An arginine sits at the end of a strand in ribosome hibernation promoting factor from Nitrospina, its long side chain tipped with positive charge. This protein is our target, and the site is a stretch of strands where that arginine keeps company with alanines, threonines, a phenylalanine and several glutamates. The binder is a nanobody. Every structure and binding effect here is computed rather than measured.

The target sequence: MKLTVAGRKIKVTQAIEDHLHKKIKKSLHSLPDSADVQVALTVEKYRHFAEVTVKTTGYSVHAESETDDLYTAMDDAVEKAEKQLKKHKDRSKSIKIKKNTAEKDKQVS

The starting nanobody: QLQLVESGGGLVQAGGSMRLSCAASRNINIFGMGWHRQAPGKQRELVAKIFSNRPEYADSVKGRFTISRDNTKNTVYLQMNSLKVEDTAVYYCAAEDLRTGETYWGQGTQVTVSS

Predicted structure:
Amino acid sequence: MKLTVAGRKIKVTQAIEDHLHKKIKKSLHSLPDSADVQVALTVEKYRHFAEVTVKTTGYSVHAESETDDLYTAMDDAVEKAEKQLKKHKDRSKSIKIKKNTAEKDKQVS
Amino acid sequence: QLQLVESGGGLVQAGGSMRLSCAASRNINIFGMGWHRQAPGKQRELVAKIFSNRPEYADSVKGRFTISRDNTKNTVYLQMNSLKVEDTAVYYCAAEDLRTGETYWGQGTQVTVSS
């Protein structure tokens, strides 16, 4: 898993990068080593925006959050991305189970 | 490395509309994306830029041009309305890596506005 963090009008400090690195590794632990995670941070007045994009082979996940606090925005965006990745995993598992059942039926017949 | 390929340019009459596309070779979400233009004998100038869906425009194009992006297709667009002869230029897609300051450029697409 590759993580890149960029900000406009926000200085991306080591504390921000460390927080994101820790949060993403825990929340998105199941990502393959080839996964590309990009986090874009910006602010307009008092509104803080975090945008998380996860690209893997075969699909991508995009999530964003806007709050009054940067750390809350980052955590929320990562959690939204995690929920979307879990939905893709559950769909993929369901499709595999259906395919295996169909192959079993053909063999019996 | 980031490769950018522009498309959508051509000939259009004044008052007309045109949409430019810029396809990126990889994920662009952490780049400051933009469009620049260069008219014959003039310096390249910023037209529009966008980061995290927050656009900014040159005064000369405000209200006529719209920059946007599609996060799922790694593509940036420039919708150009109410075109003027003075908009005639080669339009370049640009990507700025905000961490390093490095800028990647496309090859350009010609836009010609006839009266």

Numbering runs sequentially along each chain, without an antibody scheme. At the start, the binder's CDR1 loop lies around target Q38, CDR2 reaches from target A6 across to F49, and CDR3 meets target A6 and R8, our arginine. Each trial alters the best design so far, the parent, and is judged against it.

Is R99Y, in the binder's CDR3, a gain, a loss or neutral for binding? A large predicted loss. R99 rests against target A6, whereas the tyrosine variant cannot be placed reliably on the target. That modest contact hardly explains so large an effect. R99 stays.

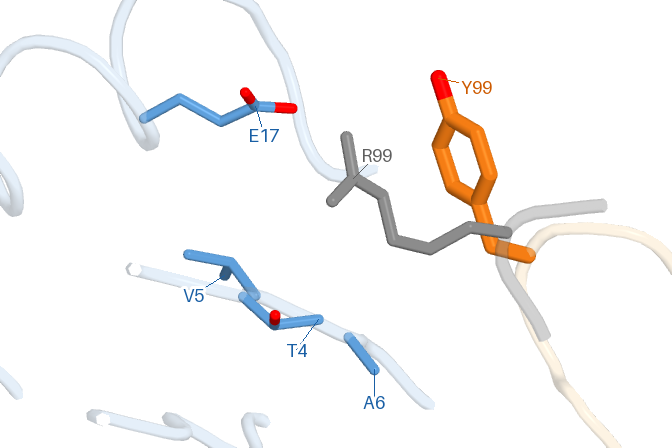
R99Y is shown near target T4, V5 and A6, with the old side chain gray, the new one orange and target residues blue. These views use one predicted model apiece and draw its polar contacts as dashes; the description keeps to bonds found in a majority of the models.

What would you expect from G32Y in CDR1? Expect roughly unchanged binding. Glycine only grazes target R8, while tyrosine lies against it and forms a hydrogen bond. Elsewhere, binder N29 and N53 gain bonds to target Q38 and E64, but binder E56 loses its salt bridge to target K9. These shifts may cancel, and the parent stands.

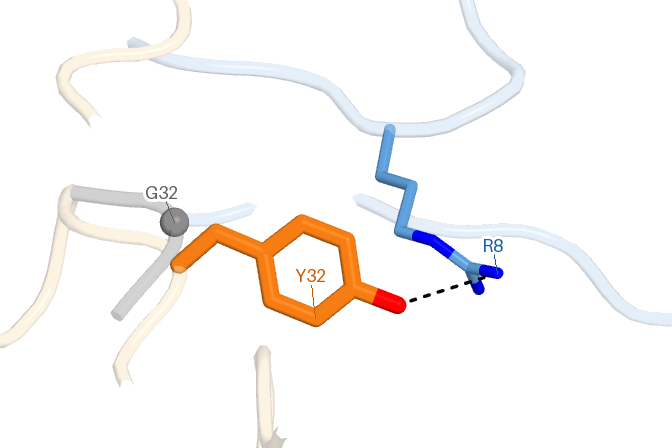
G32Y is shown beside target R8.

Would S52Y in CDR2 mature affinity? No, it is predicted to erode it. Serine just brushes target T42 and E51, and with tyrosine no dependable binding arrangement emerges. Perhaps there is too little room for a ring, and serine remains.

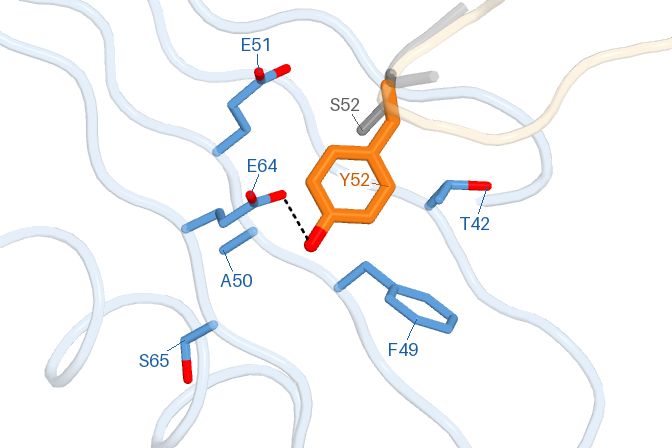
S52Y is shown with target T42, F49, E51 and E64.

How would you label R26A together with I30L, both in CDR1? A predicted gain. Position 26 makes no lasting target contact before or after. Leucine keeps isoleucine's contacts with target T4, A6 and Q38 and also reaches A40, while binder N29 and S52 gain hydrogen bonds to target Q38 and E51. Leucine branches farther from the backbone, which may explain its reach, but this trial cannot divide the credit. Both changes enter the parent.

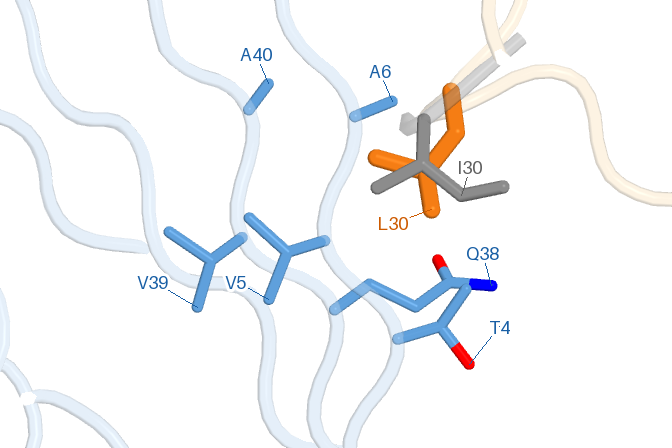
I30L is shown among target T4, A6, Q38 and A40.

What should happen with R54H in CDR2? Expect stronger binding, probably. In this parent, arginine leans on target F49 without the salt bridge to E44 seen at the start. Histidine touches both F49 and T42 and hydrogen-bonds to E44, and binder N53 gains a bond to target E64. A compact polar ring seems to suit a patch that is part aromatic and part acidic. H54 is carried forward.

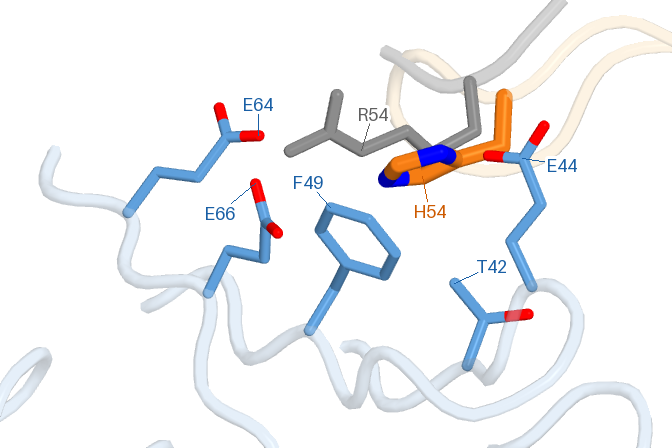
R54H is shown with target T42, E44, F49 and E64.

Would L30P with N53D count as affinity maturation? No, predicted affinity falls steeply. In the parent, L30 covers the target patch around A6 and N53 bonds to target E64; the variant has no convincing fit. Proline may distort the loop and aspartate may repel E64, so either could be responsible. Neither is kept.

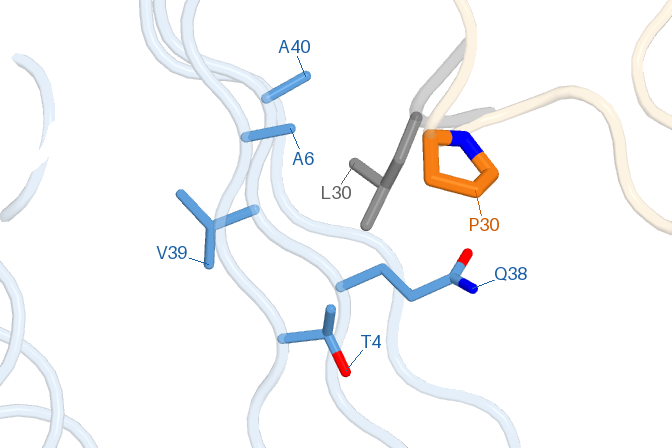
L30P is overlaid on the parent's pose near target T4, A6, Q38 and A40.

Gain, loss or neutral for H54L? A loss, by prediction. Leucine still sits against target T42 and F49, but its hydrocarbon side chain cannot hydrogen-bond to E44. That bond appears useful in this parent, which keeps its histidine.

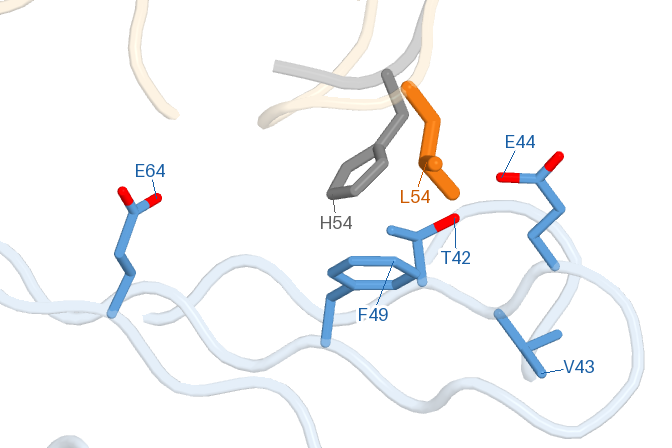
H54L is shown with target T42, E44 and F49.

What would you expect of H54S? Much weaker binding is the prediction, with no trustworthy placement on the target. Serine can form hydrogen bonds, but it is probably too short to reach target E44 while covering T42 and F49 as histidine does. The parent is unchanged.

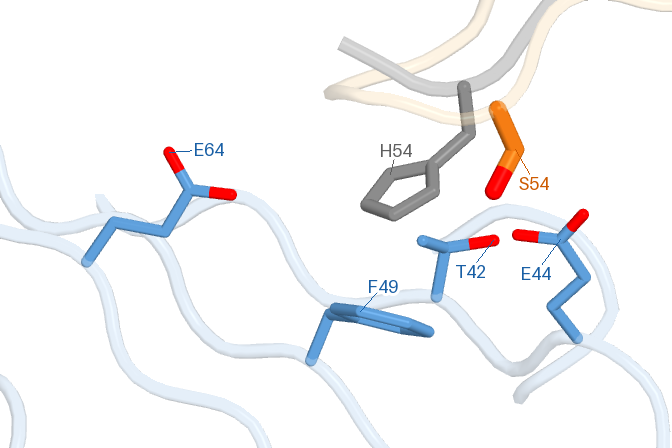
H54S is overlaid on the parent's pose near target T42, E44 and F49.

Does F51W in CDR2 mature affinity? No, it sharply erodes the computed affinity. Phenylalanine nestles among target A6, G7, R8, A40 and T42, where small side chains let a flat ring approach the strands. The tryptophan variant finds no settled position, suggesting that its double ring is too large. F51 stays.

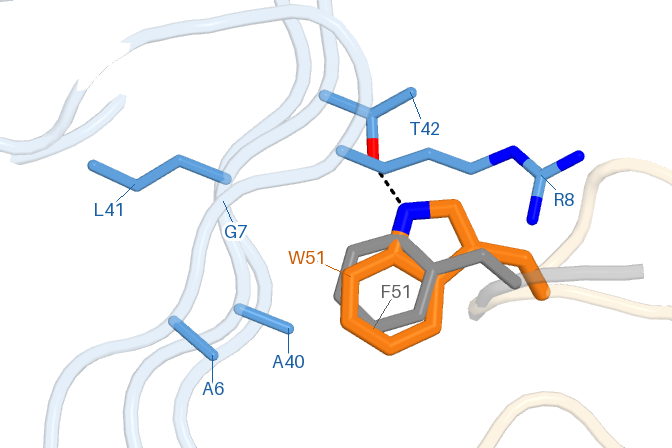
F51W is shown among target A6, G7, R8, A40 and T42.

Which label fits N29S combined with S52D? A large predicted loss. The parent's N29 and S52 hydrogen-bond to target Q38 and E51 respectively, and the variant yields no reliable complex. Serine may fall short of Q38, or aspartate may be repelled by E51; the pair leaves this open. Both are dropped.

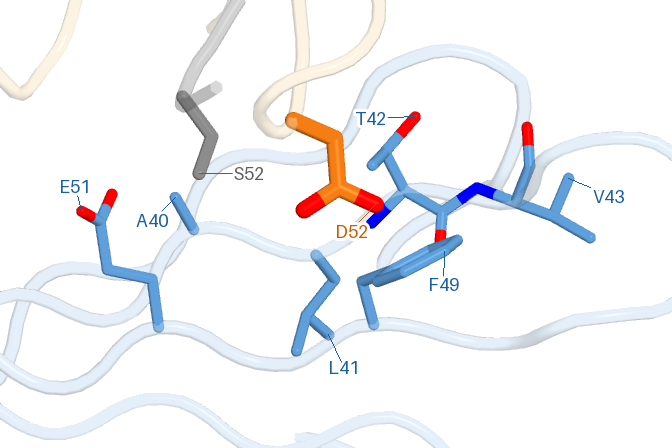
S52D is overlaid on the parent's pose near target T42, F49 and E51.

What if L30G is applied to the binder? Expect far weaker binding. Glycine removes the side chain that covers target T4, A6, Q38 and A40, and the model no longer docks convincingly. Lost packing and a looser loop are both plausible causes. Leucine remains.

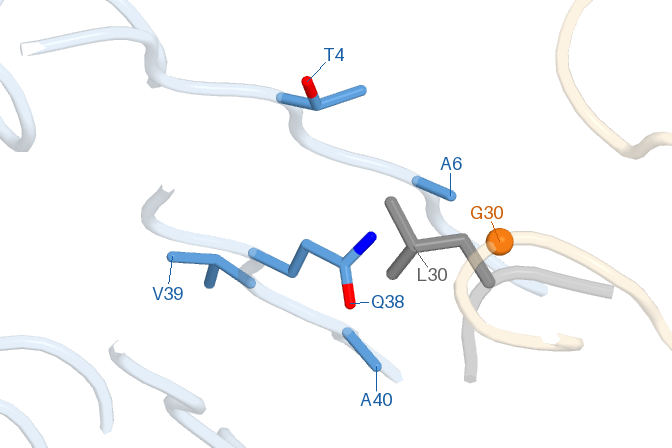
L30G is overlaid on the parent's pose near target T4, A6, Q38 and A40.

Would F51Y plus H54Y be affinity-maturing? No, modelled affinity drops heavily, and no clear binding mode survives. One change adds a hydroxyl where F51 meets target A6 and A40, and the other enlarges the ring beside target E44 and F49. Either might spoil the fit, and the parent takes neither.

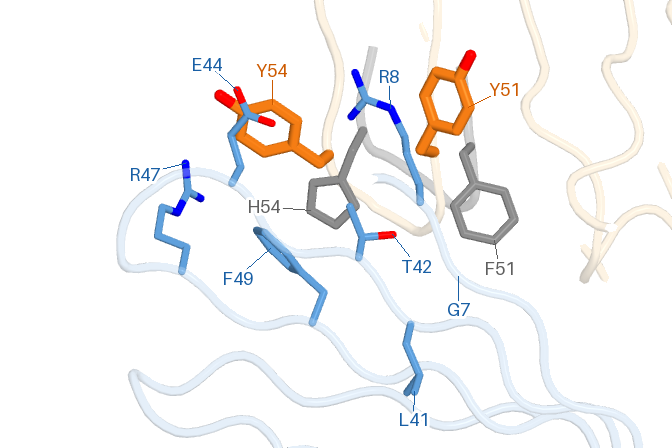
F51Y and H54Y are shown with target G7, R8, T42, E44 and F49.

Is the reversal L30I a gain, a loss or neutral? Neutral, as computed. Isoleucine holds target T4, A6 and Q38 and gives up A40. That extra contact therefore seems to matter little, which cautions against crediting leucine alone for the earlier gain alongside R26A. The parent keeps L30.

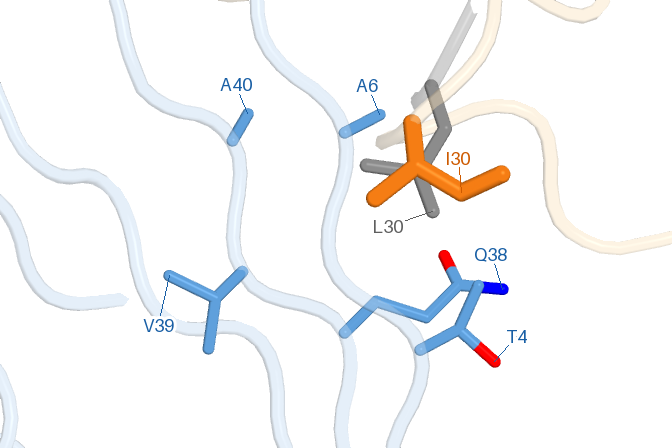
L30I is shown among target T4, A6, Q38 and A40.

What do you anticipate from G32L? Stronger binding is predicted. Where glycine scarcely reaches target R8, leucine packs against it, although binder F51 loses touch with target G7. Arginine's charged tip sits on a hydrocarbon stalk, a plausible partner for leucine. Tyrosine also reaches R8 in an earlier parent without a net benefit, so shape or context probably counts as well. L32 joins the parent.

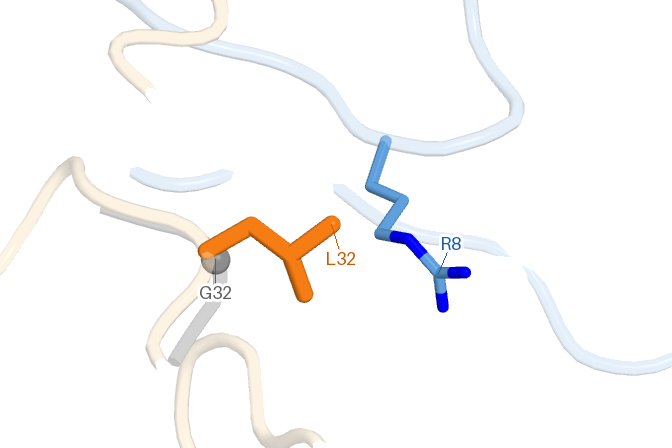
G32L is shown beside target R8.

With L32 in place, would H54L mature affinity? No, predicted affinity stays about flat. Leucine again retains target T42 and F49 and gives up the bond to E44, this time without a clear cost. The value of that bond seems to depend on the rest of the interface, though the contacts do not show why. H54 is retained.

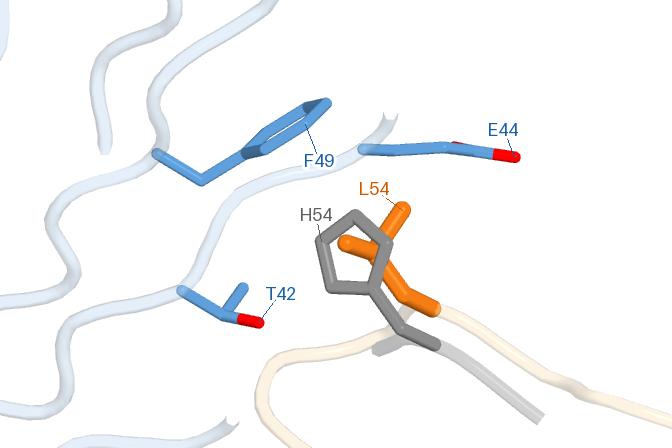
H54L is shown next to target T42, E44 and F49.

How would you classify L32N together with F51I? A large predicted loss, with no credible bound arrangement. Asparagine puts a polar amide where leucine lies along target R8, and isoleucine replaces the ring over target A6, R8, A40 and T42. Their effects cannot be separated here, and neither is adopted.

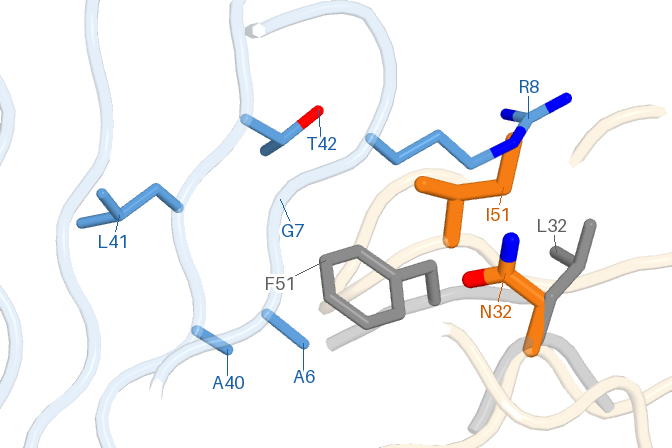
L32N and F51I are overlaid on the parent's pose near target A6, R8, A40 and T42.

What would you expect from F51L alone? Expect much weaker binding. Phenylalanine spans target A6, R8, A40 and T42, while the leucine variant cannot be positioned with confidence. Since tryptophan also fares poorly, this spot appears to need phenylalanine's size and flatness as well as its hydrophobicity. The parent stands.

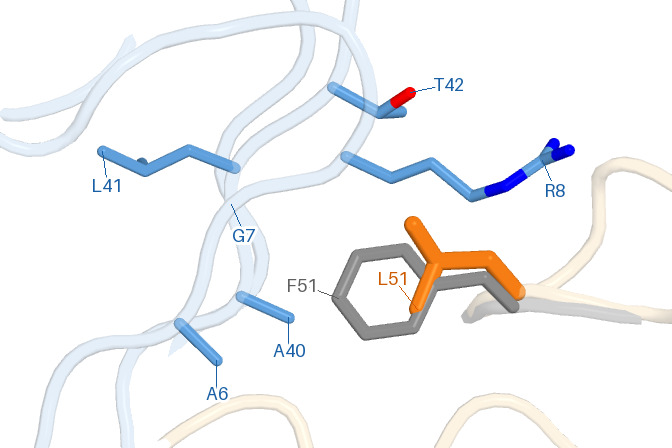
F51L is overlaid on the parent's pose near target A6, R8, A40 and T42.

The best design overall carries R26A, I30L, G32L and R54H. It is predicted to bind far better than the start, and its modelled interface is moderately confident.

Its sequence: QLQLVESGGGLVQAGGSMRLSCAASANINLFLMGWHRQAPGKQRELVAKIFSNHPEYADSVKGRFTISRDNTKNTVYLQMNSLKVEDTAVYYCAAEDLRTGETYWGQGTQVTVSS

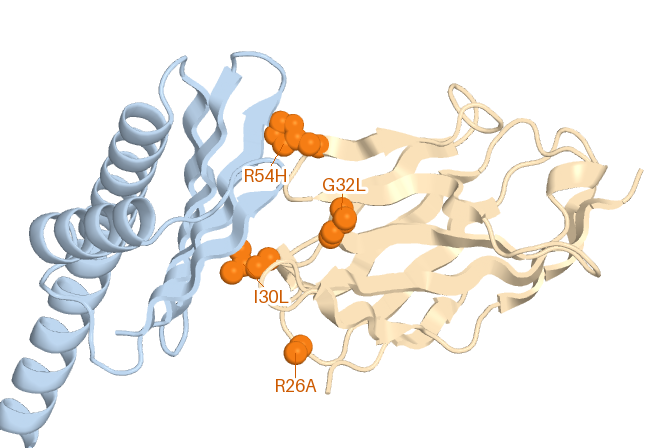
The whole final complex shows the target in pale blue and the binder in pale orange, with side chains that differ from the start as orange spheres.

So what does this target want from a binder? The predictions favor well-fitted hydrophobic side chains across its strands: phenylalanine at binder position 51 over target A6, R8, A40 and T42, leucine or isoleucine at 30 over target T4, A6 and Q38, and leucine at 32 against target R8. Toward the target's glutamates they favor compact polar residues, with binder S52, N53 and H54 bonding to E51, E64 and E44 respectively, although leucine serves about as well at 54 once L32 is present. They also favor keeping binder R99 beside target A6.

On the binder, the predictions argue against tryptophan or leucine at 51, glycine at 30, serine at 54, and tyrosine at 52 or 99. Proline at 30 and aspartates facing the target's glutamates look risky too, though that evidence comes only from paired changes.